# Substitutions in an antibody Fv against the Dph4 J domain

The target was the J domain of diphthamide biosynthesis protein 4 (Dph4) from Schizosaccharomyces pombe.

Target sequence: NHYSVLNLKDGKTYTDDEIKEAYRKALLLFHPDKCKEKPSVVYTIDQVKEAYQVLSSEKDRQQYQIKQ

Starting Fv, with the heavy chain (HC) and light chain (LC) each numbered sequentially: VH: QVQLVQSGAEVKKPGASVKVSCKASGYNFTRSDFNWVRQAPGQGLEWMGNIYVKNGETNYNEKFKNRVTMTRDTSTSTVYMELSSLRSEDTAVYYCARDYVDVLRYWGQGTLVTVSS VL: DIVMTQSPDSLAVSLGERATINCKSSQSLVDSKTGVNDVTWYQQKPGQPPKLLIYWNSFRESGVPDRFSGSGSGTDFTLTISSLQAEDVAVYYCQNSLTDVNTFGGGTKVEIK

Predicted structure:
Amino acid sequence: NHYSVLNLKDGKTYTDDEIKEAYRKALLLFHPDKCKEKPSVVYTIDQVKEAYQVLSSEKDRQQYQIKQ
Amino acid sequence: QVQLVQSGAEVKKPGASVKVSCKASGYNFTRSDFNWVRQAPGQGLEWMGNIYVKNGETNYNEKFKNRVTMTRDTSTSTVYMELSSLRSEDTAVYYCARDYVDVLRYWGQGTLVTVSS
Amino acid sequence: DIVMTQSPDSLAVSLGERATINCKSSQSLVDSKTGVNDVTWYQQKPGQPPKLLIYWNSFRESGVPDRFSGSGSGTDFTLTISSLQAEDVAVYYCQNSLTDVNTFGGGTKVEIK
């Protein structure tokens, strides 16, 4: 799910600023040229951007949780 | 400016209870998780438990679960930790800390609780 | 509960030399959904509350000098101070940030030799 793409815990409540910080760090983590310790599960930059689009506001996060 | 301000030092006798407060400012209190961590003199950090402010749910370290209660008051933006049946080994500095992106990023100044006869 | 074991208990290092602090967890700290090692490092100077240094094993908190770095994977983790400065005299703690019970290591006191 989109929380896992941002290395966040599913079912936990986060502020908009927390989601934005997680997004910025996930971009670095999954960048092919910038992460020196690659995680065993790899998401693309496009997947990271999509996760942020879905989770970027409280309203959108609530809508996402309803669909789950 | 995120700030956590704790209540002042306390001296207690064995068998008593203590309730330490932690007043939060500078951010969204109701969407926060608060942790309590203690440190006995010359010793390391010991996680005691946390509270989710939104719904009041708690997770306690098994060591303390029968003696600790964590609560919150949203009207005053304050979380509390109460430890009962105090013993001399409960002498410690008690910290509150706010979780931010799953790490303890903001810490209170600490509250010294001394338990002595 | 995950047990976090730090070594050494104390470490004396000359100014400008490398300090190395080890942390071992009783279970893997790899998040199965992301592959990230959820270990966190804190610095505590005398008379102060702990300060966040490193999260997700290798990400420095804002304002933390780049001489601090974290590495390792699975159950074995290392905090490195590449060139020890006087202001780095402190106790350093690792922490399990993977589970709901956020246990700390026992701490490593770093002193100037």

Every structure and outcome described here was predicted by computation, and none was measured.

## HC Y100R + LC D38E

When HC Y100R + LC D38E was introduced, predicted binding fell far below that of the starting design, which served as the baseline. HC Y100, in CDR-H3, had rested against target D17 and E18, while LC D38 had only grazed target N7. Arginine might seem suited to acidic neighbours, but the variant could not be placed reliably, and the two substitutions could not be judged separately.

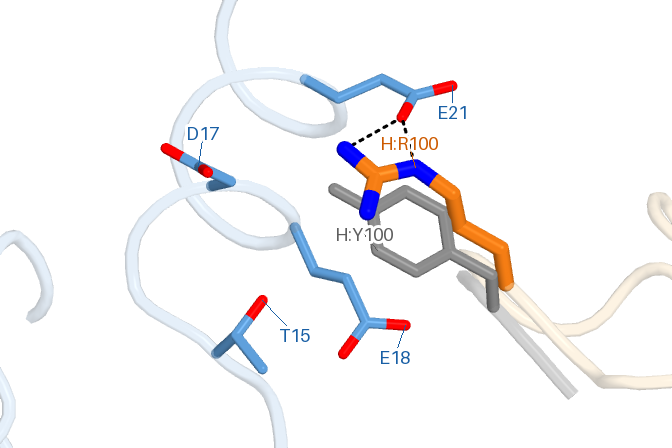
HC Y100R near target T15, D17, E18 and E21, with the old side chain gray, the new one orange and target residues blue. Throughout, dashed lines are the polar contacts of just the one model drawn; the text goes by what most predictions agree on, which may be fewer bonds.

## HC D99S

Carrying HC D99S, the binder was about unchanged in predicted binding. Serine gave up a salt bridge to target K12 but also removed a negative charge near target E18, and HC Y52 gained contact with K12. These effects may have cancelled, and the baseline stood.

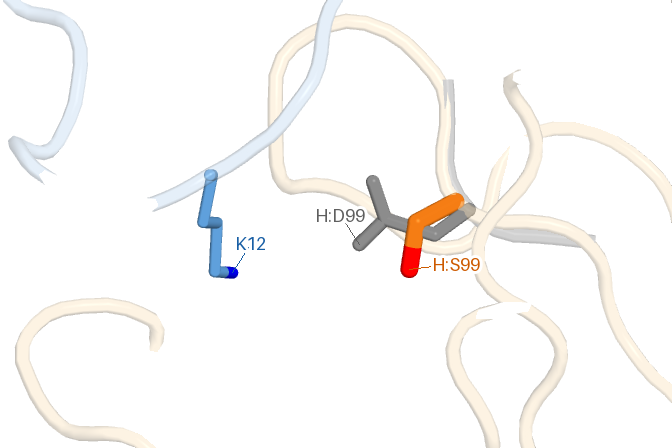
HC D99S beside target K12.

## LC S97E

The LC S97E variant was computed to bind much like the baseline and was not kept. A marginal CDR-L3 contact with target K9 became a backbone hydrogen bond, but the added charge formed no salt bridge. Elsewhere, HC Y52 met target K12 and HC Y100 lost target D17.

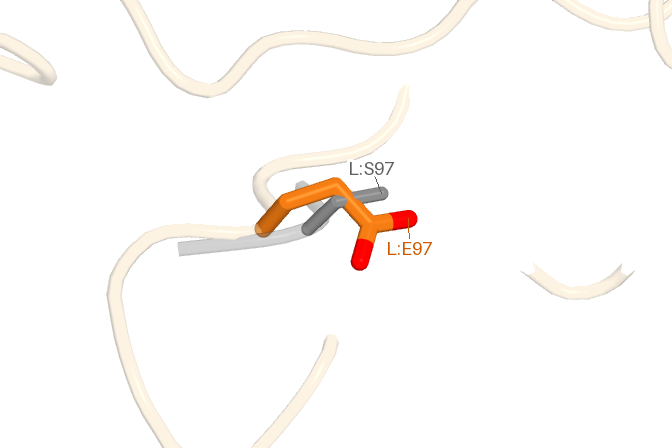
LC S97E, with no target residue close enough to be drawn.

## HC Y100F + LC V30I

With HC Y100F + LC V30I, predicted affinity was neither raised nor lowered, so the baseline remained. Phenylalanine still lay against target D17 and E18 and also reached E21, suggesting that the tyrosine hydroxyl was dispensable. LC position 30 made no lasting target contact with either side chain.

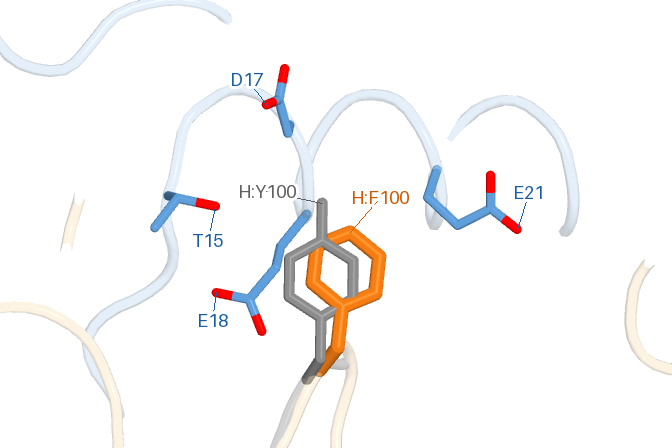
HC Y100F with target T15, D17, E18 and E21.

## HC Y100E

Introducing HC Y100E alone brought a large predicted impairment, with no dependable binding pose. The substitution removed the ring and put a carboxylate where it would face target D17 and E18. Lost packing and charge repulsion probably both contributed.

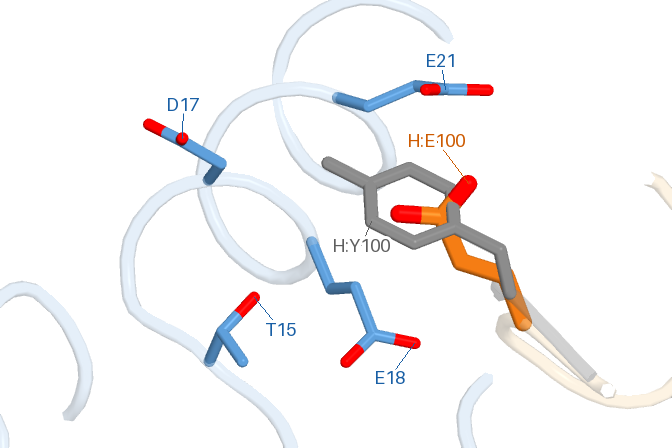
HC Y100E laid onto the earlier design's pose, near target T15, D17, E18 and E21.

## HC Y100E + LC V36I

Carrying HC Y100E + LC V36I, the binder was severely impaired in modelled binding. LC V36, in CDR-L1, had sat against target N7 and L29. The pose was again uncertain, so isoleucine offered no rescue, and its own effect remained unknown.

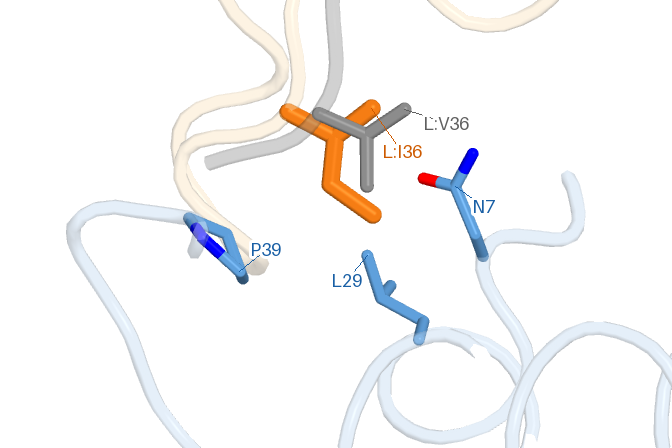
LC V36I with target N7, L29 and P39.

## HC K54T + HC Y100N

The HC K54T + HC Y100N variant was predicted to be far inferior to the baseline and had no convincing pose. HC K54 had only skimmed target T13, making position 100 the likelier cause. Asparagine is neutral, which suggested that losing the ring was costly even without repulsion.

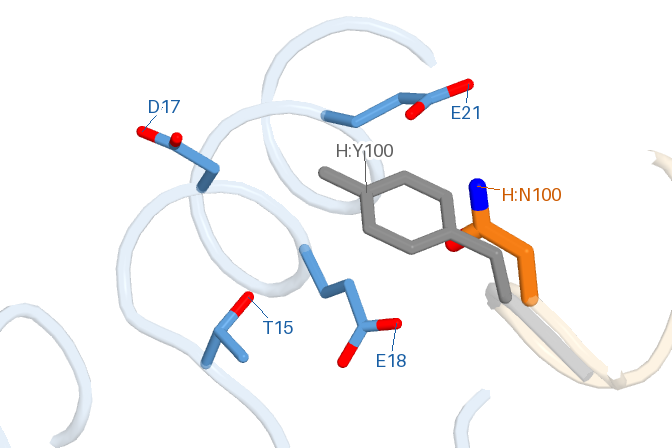
HC Y100N near target T15, D17, E18 and E21.

## HC Y100P + LC L98Y

For HC Y100P + LC L98Y, predicted affinity was sharply lowered, and the complex could not be modelled with confidence. Proline removed the aromatic surface facing target D17 and E18 and may have distorted CDR-H3. LC L98 had been at the fringe of target K9, and its share in the result was unresolved.

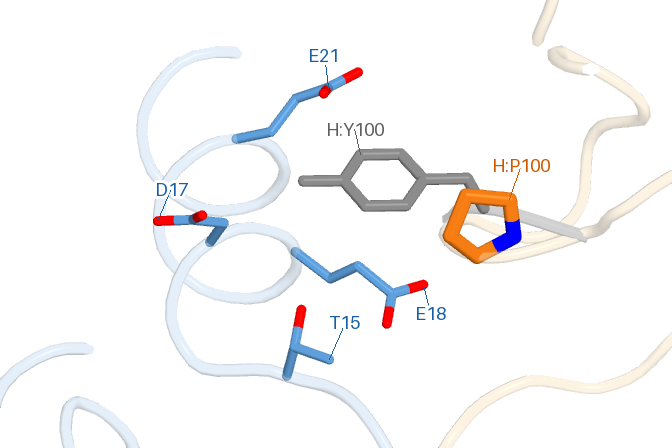
HC Y100P laid onto the earlier design's pose, near target T15, D17, E18 and E21.

## LC F59L

When LC F59L was introduced, the predicted verdict was no real change, and the starting design remained the baseline. In CDR-L2, phenylalanine had covered target K25, L28 and L29, whereas leucine retained only K25. LC V36 picked up target P39, perhaps offsetting the smaller hydrophobic contact.

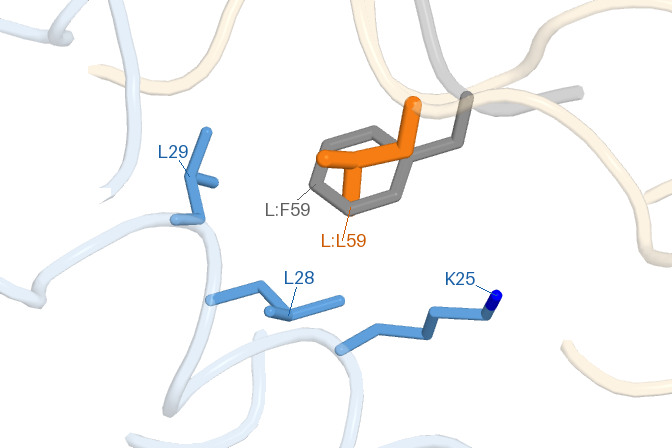
LC F59L with target K25, L28 and L29.

## HC R31K + LC N57A

Carrying HC R31K + LC N57A, the binder improved in predicted binding and became the baseline. In CDR-H1, lysine kept the salt bridge to target E58 and the contact with T13, added T15, and remained near the like-charged R61. Alanine gave up a hydrogen bond to target E37.

LC V36 shifted from target N7 to P39, while HC R105 lost its salt bridge to target E21 and LC T34 its hydrogen bond to N7. These contacts did not explain the gain, and neither substitution could be credited alone.

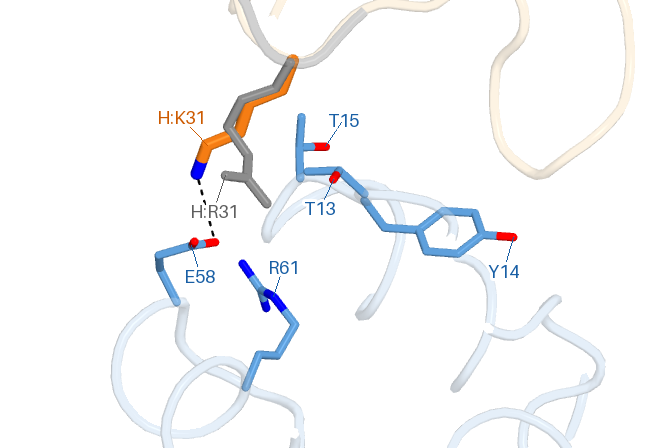
HC R31K with target T13, Y14, T15, E58 and R61.

## HC D33Y + HC D99E

The HC D33Y + HC D99E variant was computed to bind better than the baseline and replaced it. HC D33 had by then been making little contact with target K12, whereas tyrosine lay against that lysine and hydrogen-bonded to the backbone of target T13. The longer HC E99 kept the K12 salt bridge without crowding target E18.

HC Y52 also engaged T13, while HC K31 let go of T13 and T15. Closer fit to this target loop and less repulsion were both plausible contributors.

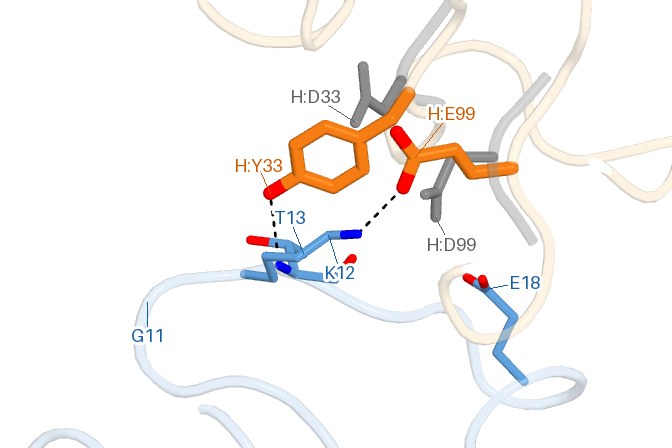
HC D99E and HC D33Y with target G11, K12, T13 and E18.

## HC V101I + LC L98Y

With HC V101I + LC L98Y, predicted affinity was lowered, and the pair was dropped. Isoleucine preserved the backbone hydrogen bond to target E18 and the packing against E18 and E21, while LC position 98 stayed peripheral. Despite some new contacts elsewhere, HC Y52 lost its hydrogen bond to target T13, LC D31 its salt bridge to target K9, and LC V36 its contact with target P39. Added bulk at either site may have shifted the fit.

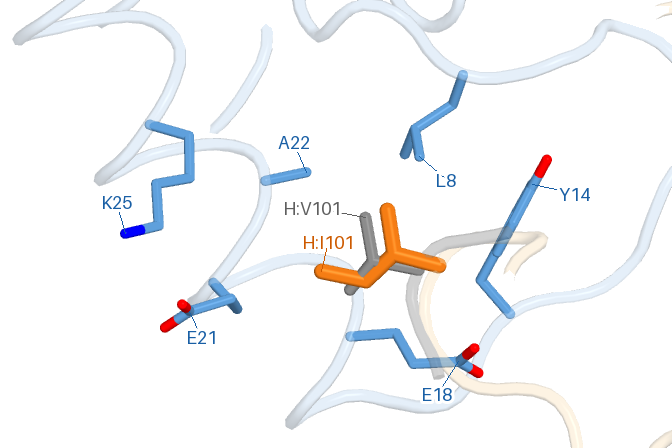
HC V101I with target L8, Y14, E18, E21, A22 and K25.

## LC Y55Q

Introducing LC Y55Q improved predicted binding and gave a new baseline. This framework tyrosine had leaned against target K25, and glutamine hydrogen-bonded to it instead. An amide oxygen is a good acceptor for a lysine amino group, which may explain the benefit. LC S58 and F59 also gained contact with target E37 and L28, respectively, although LC D31 lost its salt bridge to target K9 and LC K33 its backbone hydrogen bond to target Y43.

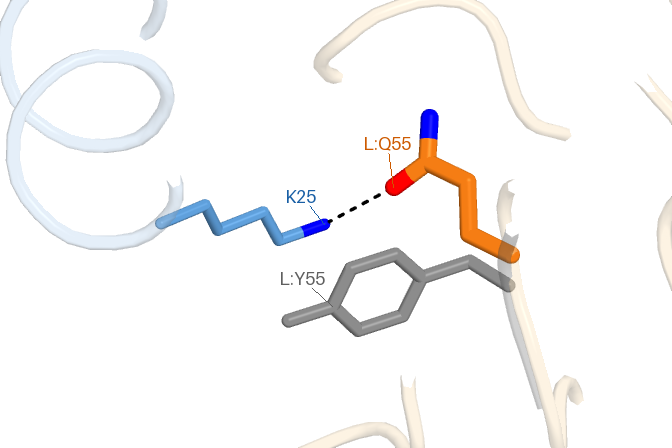
LC Y55Q beside target K25.

## HC Y33G

Carrying HC Y33G, the binder was essentially unchanged in predicted binding, so tyrosine stayed. Glycine lost the contacts with target K12 and T13, but HC Y52 moved its packing from T13 to K12, and LC D31 regained its salt bridge to target K9. The neighbouring tyrosine could apparently stand in for the missing ring.

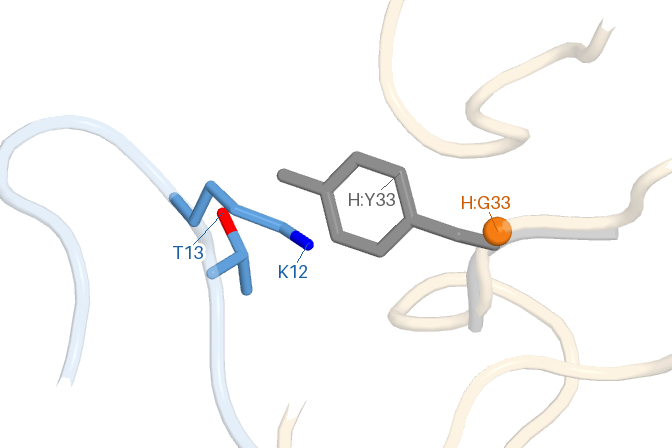
HC Y33G with target K12 and T13.

## HC Y33R + LC W56F

The HC Y33R + LC W56F variant was predicted to be inferior to the baseline. Arginine replaced the tyrosine's contacts with a positive charge next to target K12. Phenylalanine kept target N7 but traded K25 for L29. Since glycine had been tolerated at HC 33, repulsion or the smaller LC ring seemed a likelier cause than the loss of tyrosine.

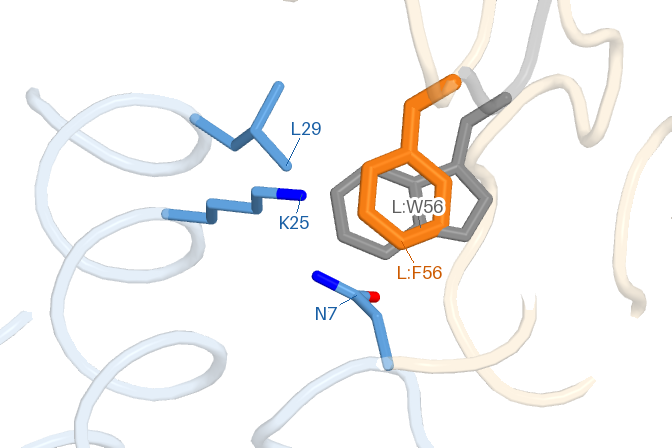
LC W56F with target N7, K25 and L29.

## HC Y33E + HC D102G

For HC Y33E + HC D102G, predicted affinity was lower than the baseline's. HC E33 formed a salt bridge to target K12, but glycine erased everything HC D102 had supplied: its own K12 salt bridge, a hydrogen bond to target Y14, and packing against target K9 and Y14. Losing this aspartate was the probable cause, though it was not tested alone.

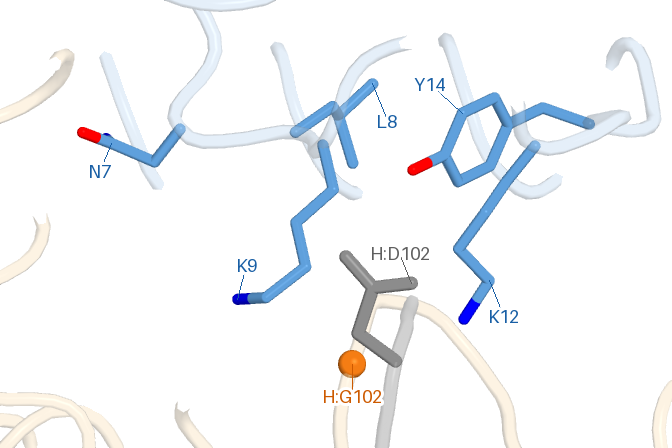
HC D102G with target N7, L8, K9, K12 and Y14.

## HC E99D + LC S97T

When HC E99D + LC S97T was introduced, predicted binding hardly changed, and the baseline was retained. Aspartate kept the salt bridge to target K12 but again approached target E18, so that repulsion appeared minor. Threonine preserved the backbone hydrogen bond that LC S97 by then made to target K9.

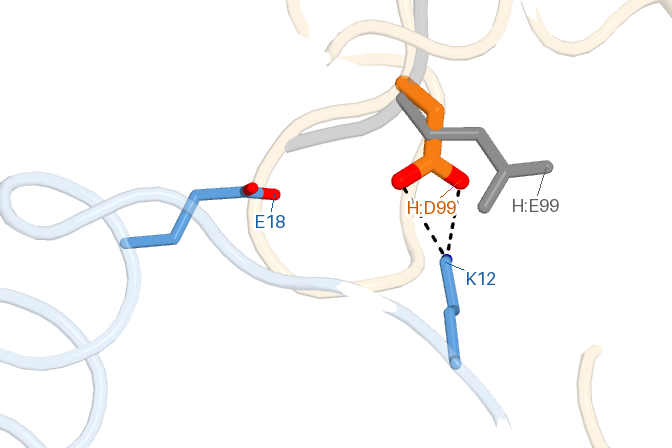
HC E99D with target K12 and E18.

## HC Y100E + LC F59N

Carrying HC Y100E + LC F59N, the binder fell far below the baseline in predicted binding. HC Y100 had covered target D17, E18 and E21 and hydrogen-bonded to the D17 backbone, whereas glutamate merely brushed E18. Asparagine lost target L28 and L29 and scarcely reached K25. HC Y100E had been highly damaging alone, so the cost of LC F59N remained uncertain.

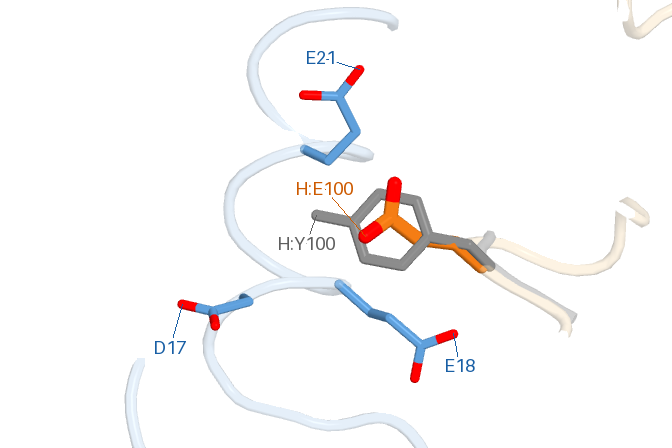
HC Y100E with target D17, E18 and E21.

## The best design and what the target favored

The best design carried HC R31K + HC D33Y + HC D99E + LC Y55Q + LC N57A. It was predicted to bind far better than the start, with moderate confidence in the modelled interface.

Final sequence: VH: QVQLVQSGAEVKKPGASVKVSCKASGYNFTKSYFNWVRQAPGQGLEWMGNIYVKNGETNYNEKFKNRVTMTRDTSTSTVYMELSSLRSEDTAVYYCAREYVDVLRYWGQGTLVTVSS VL: DIVMTQSPDSLAVSLGERATINCKSSQSLVDSKTGVNDVTWYQQKPGQPPKLLIQWASFRESGVPDRFSGSGSGTDFTLTISSLQAEDVAVYYCQNSLTDVNTFGGGTKVEIK

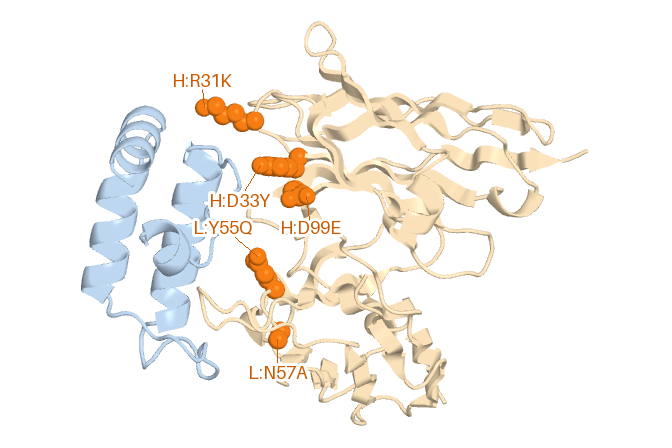
The whole final complex, with the target pale blue, the binder pale orange and side chains that differ from the start shown as orange spheres.

Most clearly, the predictions favored an aromatic ring at HC 100 against the target helix bearing D17, E18 and E21. Tyrosine or phenylalanine served, while every variant with a charged residue, asparagine or proline there fared far worse. Beside it, they favored keeping valine at HC 101 and aspartate at HC 102, facing target K12 and Y14, although that evidence came from paired substitutions.

Around target K25, they favored a hydrogen-bonding glutamine at LC 55, with tryptophan retained at LC 56 and a hydrophobic residue at LC 59. Lysine at HC 31, paired with target E58, and alanine at LC 57 were supported only together. HC 33, HC 99 and LC 97 were more permissive. The changes to avoid were loss of the HC 100 ring and, less certainly, removal of HC D102, a positive charge beside target K12, and extra bulk at HC 101 or LC 98.